# Interface mutations in a minibinder against a DUF3786 protein

The target was a DUF3786 domain-containing protein from Eubacteriales, and the sequence used may represent a single domain of it. The site comprised several helices and nearby loops, with hydrophobic side chains lying among charged and polar ones.

Target sequence: MDVMKTPDNYLEVCELWRKKFLTWDYEKMMKNLNMDDGIKEDHLEIVYFGIPYYIDKTSGIITNAVTNEANQSFETQMAIYHLLYYAKENPINAKEWIPFRQVEGAGIFDGAFQKTVIELLSKTFSGHLSEFIKAGEKLGFIRTKHGDAGFIADVFRCVQIEFIFWDGDDEYPANANILFDKNITQFTHAETVVLLASEGVKKLIEAAGL

Starting sequence of the 74-residue binder: MSDEELAAEFVRYLKGLYERDDFTREEYEAALEAAREIQASGQYAAISHKYPDFMWIMGIDDAIEFLEKELAER

Folding the sequences together gives this model.
Amino acid sequence: MDVMKTPDNYLEVCELWRKKFLTWDYEKMMKNLNMDDGIKEDHLEIVYFGIPYYIDKTSGIITNAVTNEANQSFETQMAIYHLLYYAKENPINAKEWIPFRQVEGAGIFDGAFQKTVIELLSKTFSGHLSEFIKAGEKLGFIRTKHGDAGFIADVFRCVQIEFIFWDGDDEYPANANILFDKNITQFTHAETVVLLASEGVKKLIEAAGL
Amino acid sequence: MSDEELAAEFVRYLKGLYERDDFTREEYEAALEAAREIQASGQYAAISHKYPDFMWIMGIDDAIEFLEKELAER
């Protein structure tokens, strides 16, 4: 099974983005996202998958506010820096759910998305519908009526993702889909959307104990 | 073309693929040729360390597959 791989250059990329953060008008970026309440004297606070993270205004270092860990994954760092950097000045959700291939700029990433995110979700939960449901509930995701089970996750305050699962039977293999707001690239980059979706799948798998 | 020139050319196509949706057939063909040469030479990882402006989580094989698919559909 193909899983999404952290890129070989992740250390260089993390350091580049930390240095970029230090050059930004990050308070304006927070205001653009209606996250003014996360602007503190010495840090920014951003909630990601329900977990509060701090970004130190002097160092740009991201810390998990619950565990006090400063060594966040590449994927978490990119999700957070990219939200600030790529957000448009007045971003607006369309309230229209679309598959990844229809997201603006997704084309080159769709093959990898299918192989490393969609297939991971469908194959891991094949024969485990009850575990999928329990995992979504445990994580506090909002149950939908799509598929055999569907869940909407609050990735950020302004960004939601829907995970949908169909269990297989004797005639049909298990299947999955992940839906995004049509305007998600007003909040982040299309490649970063892959990271957000992958994190949601990873959290579901961990919560299911699979 | 030198390894440095090939790497720079490949990175230009990669940036284009991140930023545009209007590649011509000729641009897709050139990008695919560059990608295949990068794959054959084993340079992809070294290039990614030199150009951390891109976090391209897709491997070189996935890029080639995408480019082949785009050309087959045109």

All structures and effects on binding described here were computed, and none was measured. Each variant was built from, and compared with, the best design so far, termed the template. Target residues are identified as such, and all other residues belong to the binder.

## Helical contacts and the loop between helices 3 and 4

The first variant combined H49S and D62S. H49, in helix 3, had rested against target D8, N9 and E12, hydrogen bonding to the last, while D62, in helix 4, had touched target A112 and formed a salt bridge with target K115. The predicted outcome for target engagement was a large loss. No reliable pose emerged, possibly because serine is too short to preserve either polar interaction.

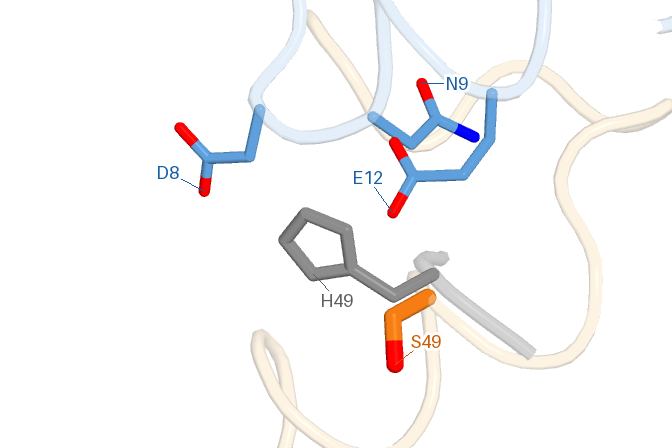
H49S near target D8, N9 and E12, with the variant laid onto the earlier pose and the old side chain in gray, the new in orange and target residues in blue. Here and below, any dashes link polar atoms that lie close in one sampled model; the discussion ignores those that don't recur across predictions.

L17E was paired with I57K. L17, in helix 1, had contacted target I108, and loop residue I57 had nestled among target M4, P7, E191, V194 and L195, with a backbone hydrogen bond to target E191. Here the prediction was a large loss of affinity. The binder could not be placed with confidence, which may reflect the cost of burying charges against nonpolar surfaces.

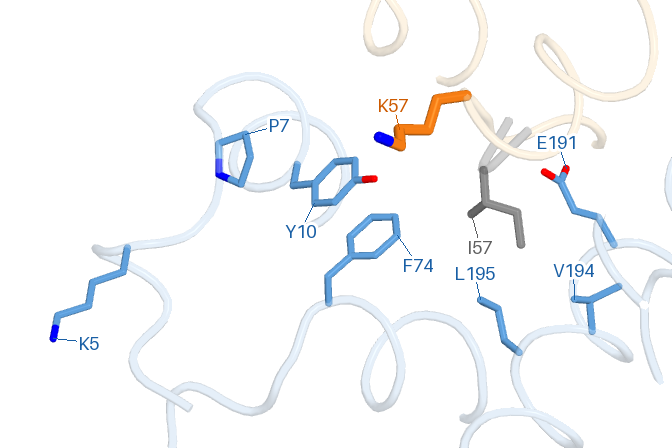
I57K with target K5, P7, Y10, F74, E191, V194 and L195.

I57E and F66E changed the same loop residue and a helix 4 ring that had lain against target G107 and I108. After these mutations, the binder was expected to have far lower affinity than the template. Its pose was uncertain, and carboxylates were probably poor substitutes for hydrophobic groups, particularly near the acidic target E191.

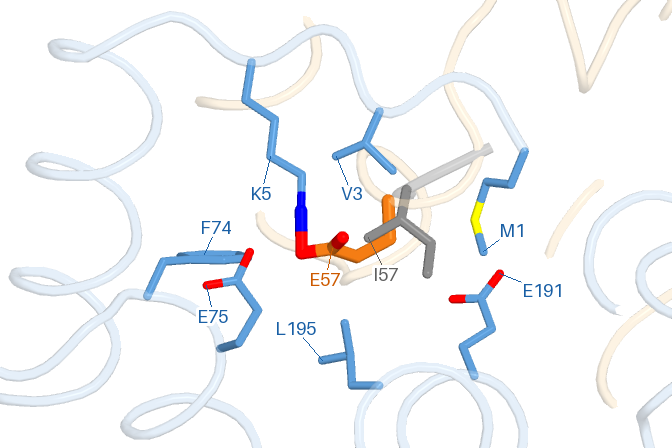
I57E with target residues including K5, F74, E75, E191 and L195.

Y51H altered a loop residue that had only grazed target N9, while I57F put an aromatic ring at the position facing target V194 and L195. The modelled effect on engagement was a severe loss. No dependable complex was obtained. Phenylalanine retained hydrophobicity, so shape may matter at position 57, although Y51H could also have contributed.

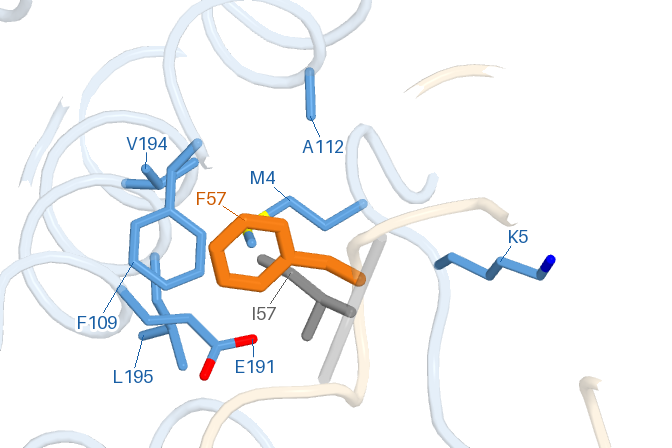
I57F with target residues including F109, E191, V194 and L195.

S48A and H49E changed neighbours in helix 3. S48 had packed against target N9 and shared a backbone hydrogen bond with it, and H49 had bonded to target E12. For this pair, a large drop in affinity was predicted. The binding mode was unresolved, but repulsion between the new glutamate and target D8 and E12 was a plausible cause.

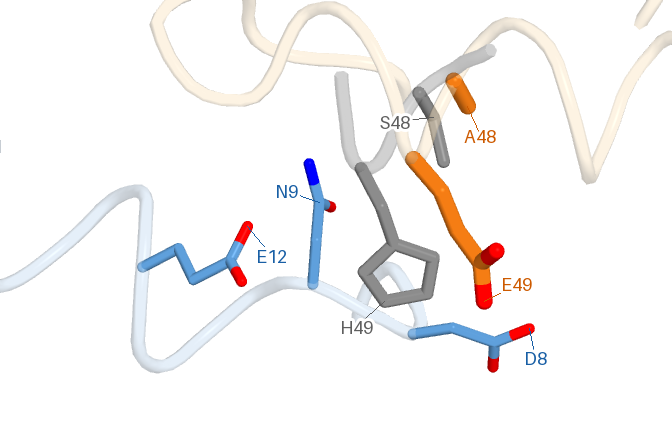
H49E and S48A with target D8, N9 and E12.

I57M replaced the branched side chain beside target L195, and E65K reversed a helix 4 charge that had paired with target K115. The resulting binder fell far below the template in computed affinity. It lacked a credible pose. Lysine would be expected to repel target K115, and flexible methionine may have held the loop less firmly.

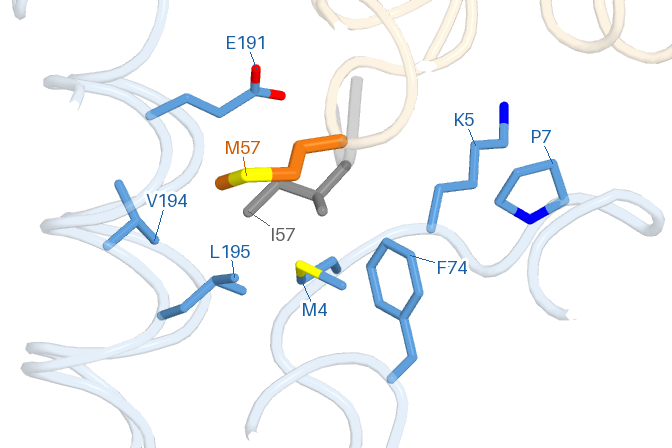
I57M with target M4, K5, P7, F74, E191, V194 and L195.

Y18F was combined with F66L. Y18, in helix 1, had contacted target F109 and H189 and hydrogen bonded to target E191, whereas F66 had covered target G107 and I108. The outcome for engagement was a large predicted loss. No pose was well supported, and the missing hydroxyl at 18, the missing ring at 66, or both could have been responsible.

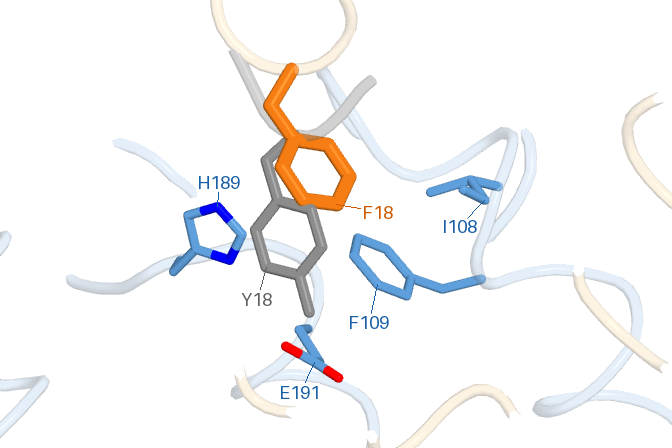
Y18F near target I108, F109, H189 and E191, with the variant laid onto the earlier pose.

S48H enlarged the residue adjoining target N9, and F66I placed a branched aliphatic group at the contact with target G107 and I108. The calculation indicated a steep loss of affinity. Placement of the binder was unreliable. Histidine may have crowded the target loop, or isoleucine may have covered the glycine less well than a flat ring.

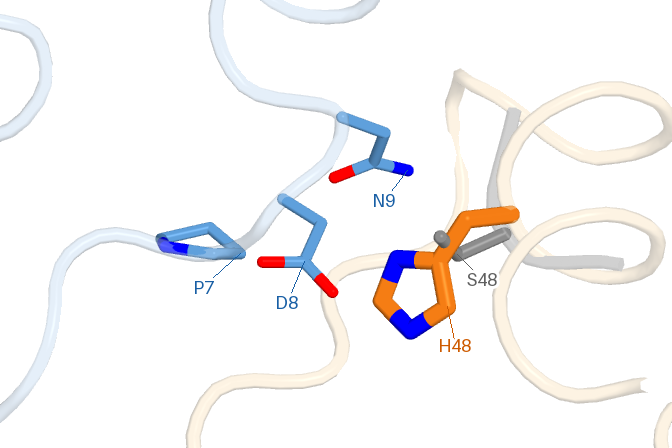
S48H near target P7, D8 and N9, with the variant laid onto the earlier pose.

D53P changed a loop residue in marginal contact with target L16, and D62F replaced the aspartate that had met target A112 and K115. With both mutations, predicted affinity was far below that of the template, which was still the starting design. No convincing pose was found. Phenylalanine cannot form the salt bridge, and proline may have restricted the loop unfavorably.

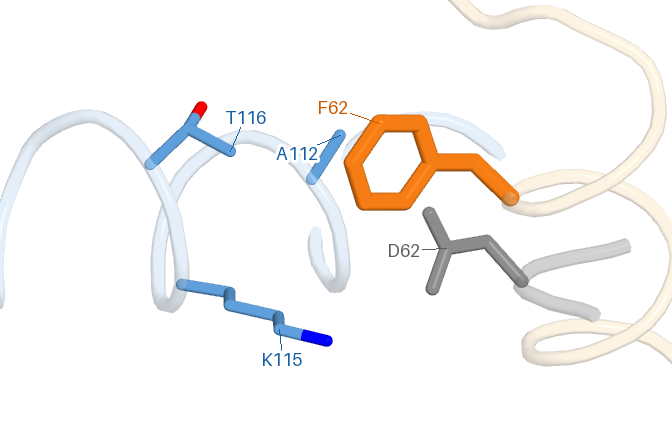
D62F with target A112, K115 and T116.

## The aromatic contact on helix 4

A63I and F66Y were introduced together. A63 had made no persistent target contact, and F66 had lain over target G107 and I108. The predicted outcome for engagement was a large improvement, and this variant became the template. Y66 kept the same partners and I63 likewise had no stable one, so the contacts did not explain the gain. Tyrosine may have suited a partly exposed site by adding a polar edge to the ring, or isoleucine may have improved packing within the binder.

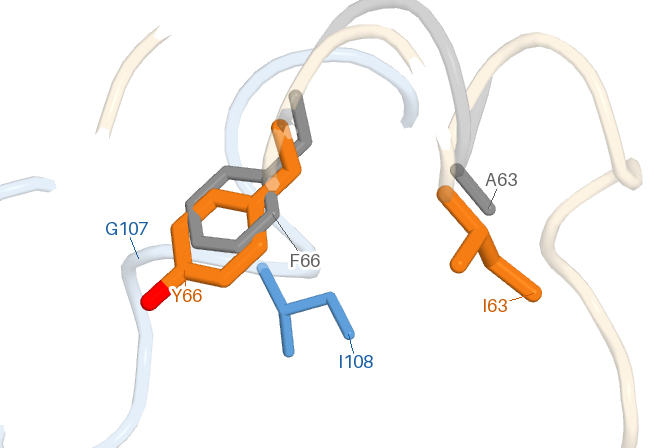
F66Y and A63I with target G107 and I108.

## The loop around target E191 and its flanking helices

M55V and W56N altered adjacent loop residues. M55 had packed among target F74, M78, H82, E191 and L195, and W56 against target N9. For this variant, a large loss of affinity was predicted. The binder shifted, and V55 no longer reached target M78 or L195. Both new residues made backbone hydrogen bonds to target E191, and N56 bonded to target N9, but these apparently could not compensate for reduced hydrophobic packing.

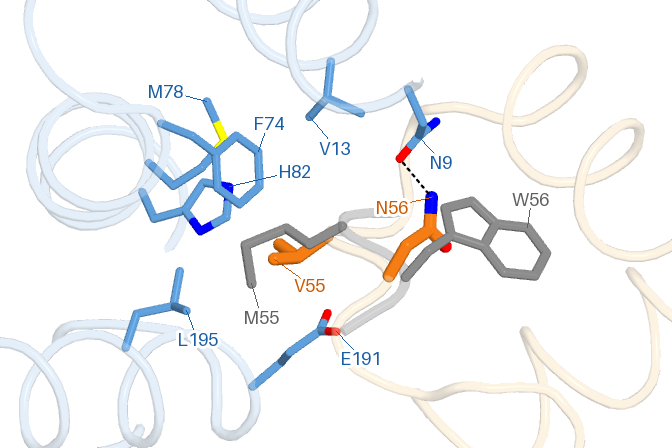
M55V and W56N with target N9, V13, F74, M78, H82, E191 and L195.

D53G removed the side chain at a position skimming target L16, and M58T shortened a loop residue that had contacted target I108 and F109. After these mutations, the binder showed a gain in predicted affinity over the template, and both were carried forward. T58 gave up target I108, retained target F109 and hydrogen bonded to target E191, while G53 remained peripheral. The new bond may have helped satisfy the target carboxylate, although the backbone freedom of glycine could also have mattered.

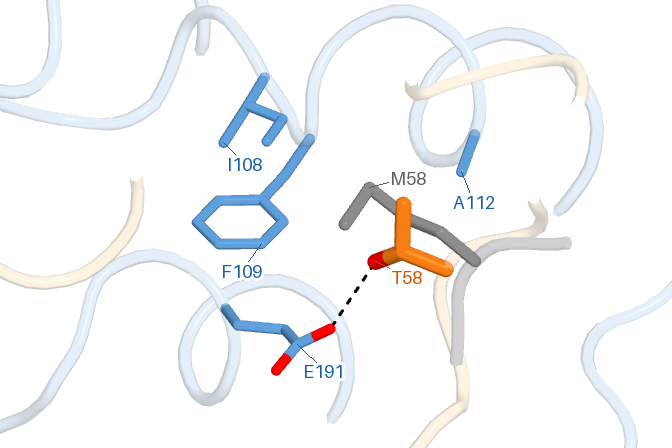
M58T with target I108, F109, A112 and E191.

L17I moved the branch point of the side chain touching target I108, and S48A removed the hydroxyl beside target N9. The computed effect on engagement was a large loss. I17 still met target I108, and A48 kept the backbone bond to target N9 but no longer packed against it. P52 also lost target V13, and I57 lost target F74, suggesting that small changes in the helices had disturbed the seating of the loop.

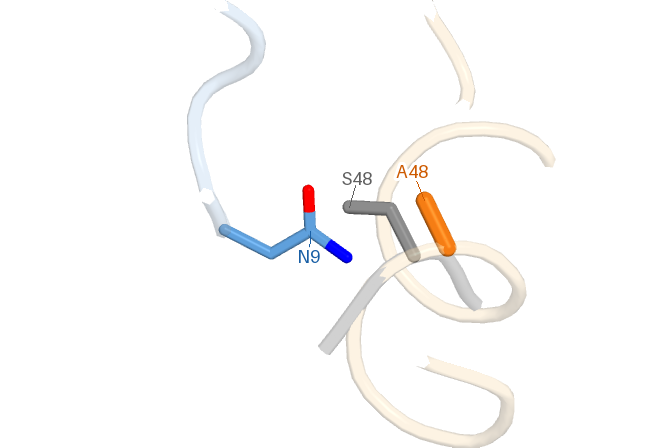
S48A with target N9.

M55S and W56H replaced the methionine reaching target M78 and L195 and a tryptophan that, in this template, only brushed target P7 and N9. The prediction was a sharp fall in affinity. No trustworthy pose resulted. Serine, being small and polar, probably could not fill the largely hydrophobic space that methionine had occupied.

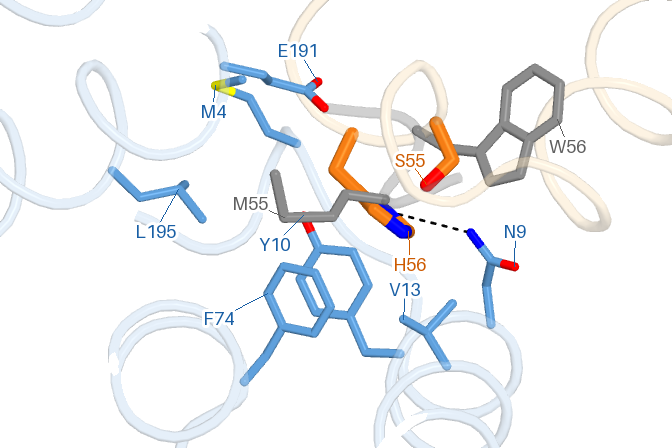
M55S and W56H with target residues including N9, F74, E191 and L195.

I57V trimmed a side chain then packed against target P7, F74, E191 and L195, and I63M changed one in faint contact with target I108. The binder was expected to lose affinity relative to the template, though less severely than with the preceding pair. V57 contacted target F109, A112 and E191, with a backbone bond to the last, while M63 stayed marginal. T58 lost its bond to target E191 and D62 its contact with target A112, so the smaller residue may have let the loop settle differently.

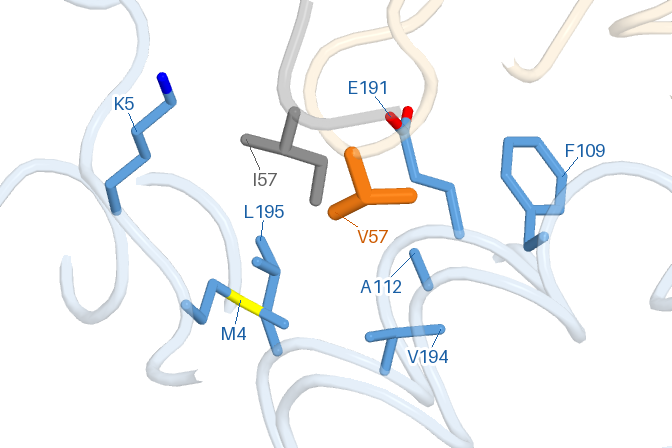
I57V with target residues including F109, A112, E191 and L195.

H49S was next combined with M55F. H49 had contacted target D8, N9 and E12, and M55 had occupied the pocket around target F74, M78 and H82. The modelled outcome for engagement was a large loss. In a shifted pose, S49 scarcely reached target N9 and E12, and F55 made only a backbone bond to target E191. W56 moved against target F74 and E191, while I57 lost target P7 and F74. The rigid phenyl ring may have fitted the pocket poorly, compounding the loss of the histidine contacts.

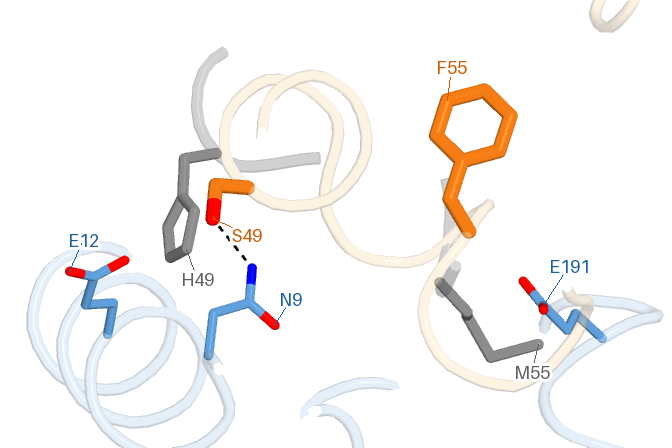
M55F and H49S near target N9, E12 and E191, with the old binder laid onto the new pose.

F54W enlarged a loop residue lightly touching target N9 and V13, and E65A removed a salt-bridge partner of target K115. For this pair, the predicted result was a large loss of affinity. Neither new residue made a lasting target contact. H49 lost its bond to target E12, P52 lost target V13 and M55 lost target M78, although I57 gained contact with target V194 and a backbone bond to target E191. The missing charge pair, a rearranged loop, or both probably accounted for the result.

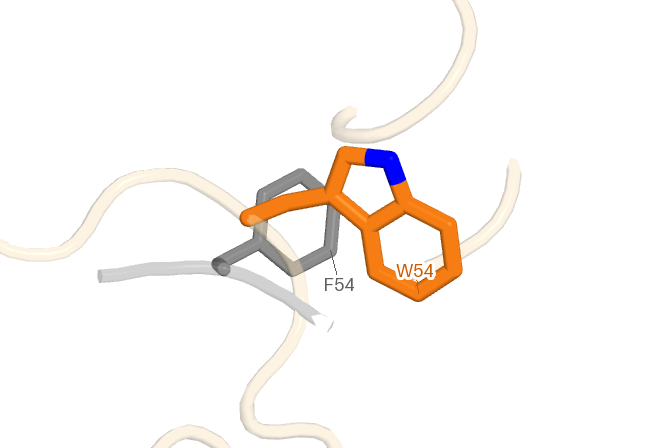
F54W, with no target residue close enough to be drawn.

## The interface as a whole

The best design carried D53G, M58T, A63I and F66Y. It ranked far above the start in predicted binding, and its interface was modelled with confidence.

Final sequence: MSDEELAAEFVRYLKGLYERDDFTREEYEAALEAAREIQASGQYAAISHKYPGFMWITGIDDIIEYLEKELAER

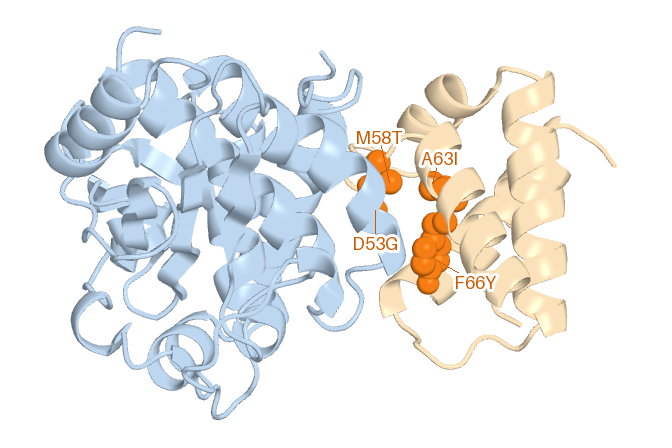
The final complex, with the target in pale blue, the binder in pale orange and side chains that differ from the start as orange spheres.

Because mutations were always paired, preferences at single positions remained inferences. The predictions favored a loop with a long, flexible methionine at 55 for the pocket of target F74, M78, H82 and L195, isoleucine at 57 alongside it, and P52 against target E12, V13 and L16. They also favored hydroxyl groups at 18 and 58 for target E191, and leucine at 17 with an aromatic ring at 66 around target I108. The preferred polar contacts were a small serine at 48 for target N9, histidine at 49 for target E12, and acidic residues at 62 and 65 for target K115. The predictions argued against placing charges at the hydrophobic contacts, removing these hydrogen bonds or salt bridges, and reshaping positions 55 and 57, even with other nonpolar residues.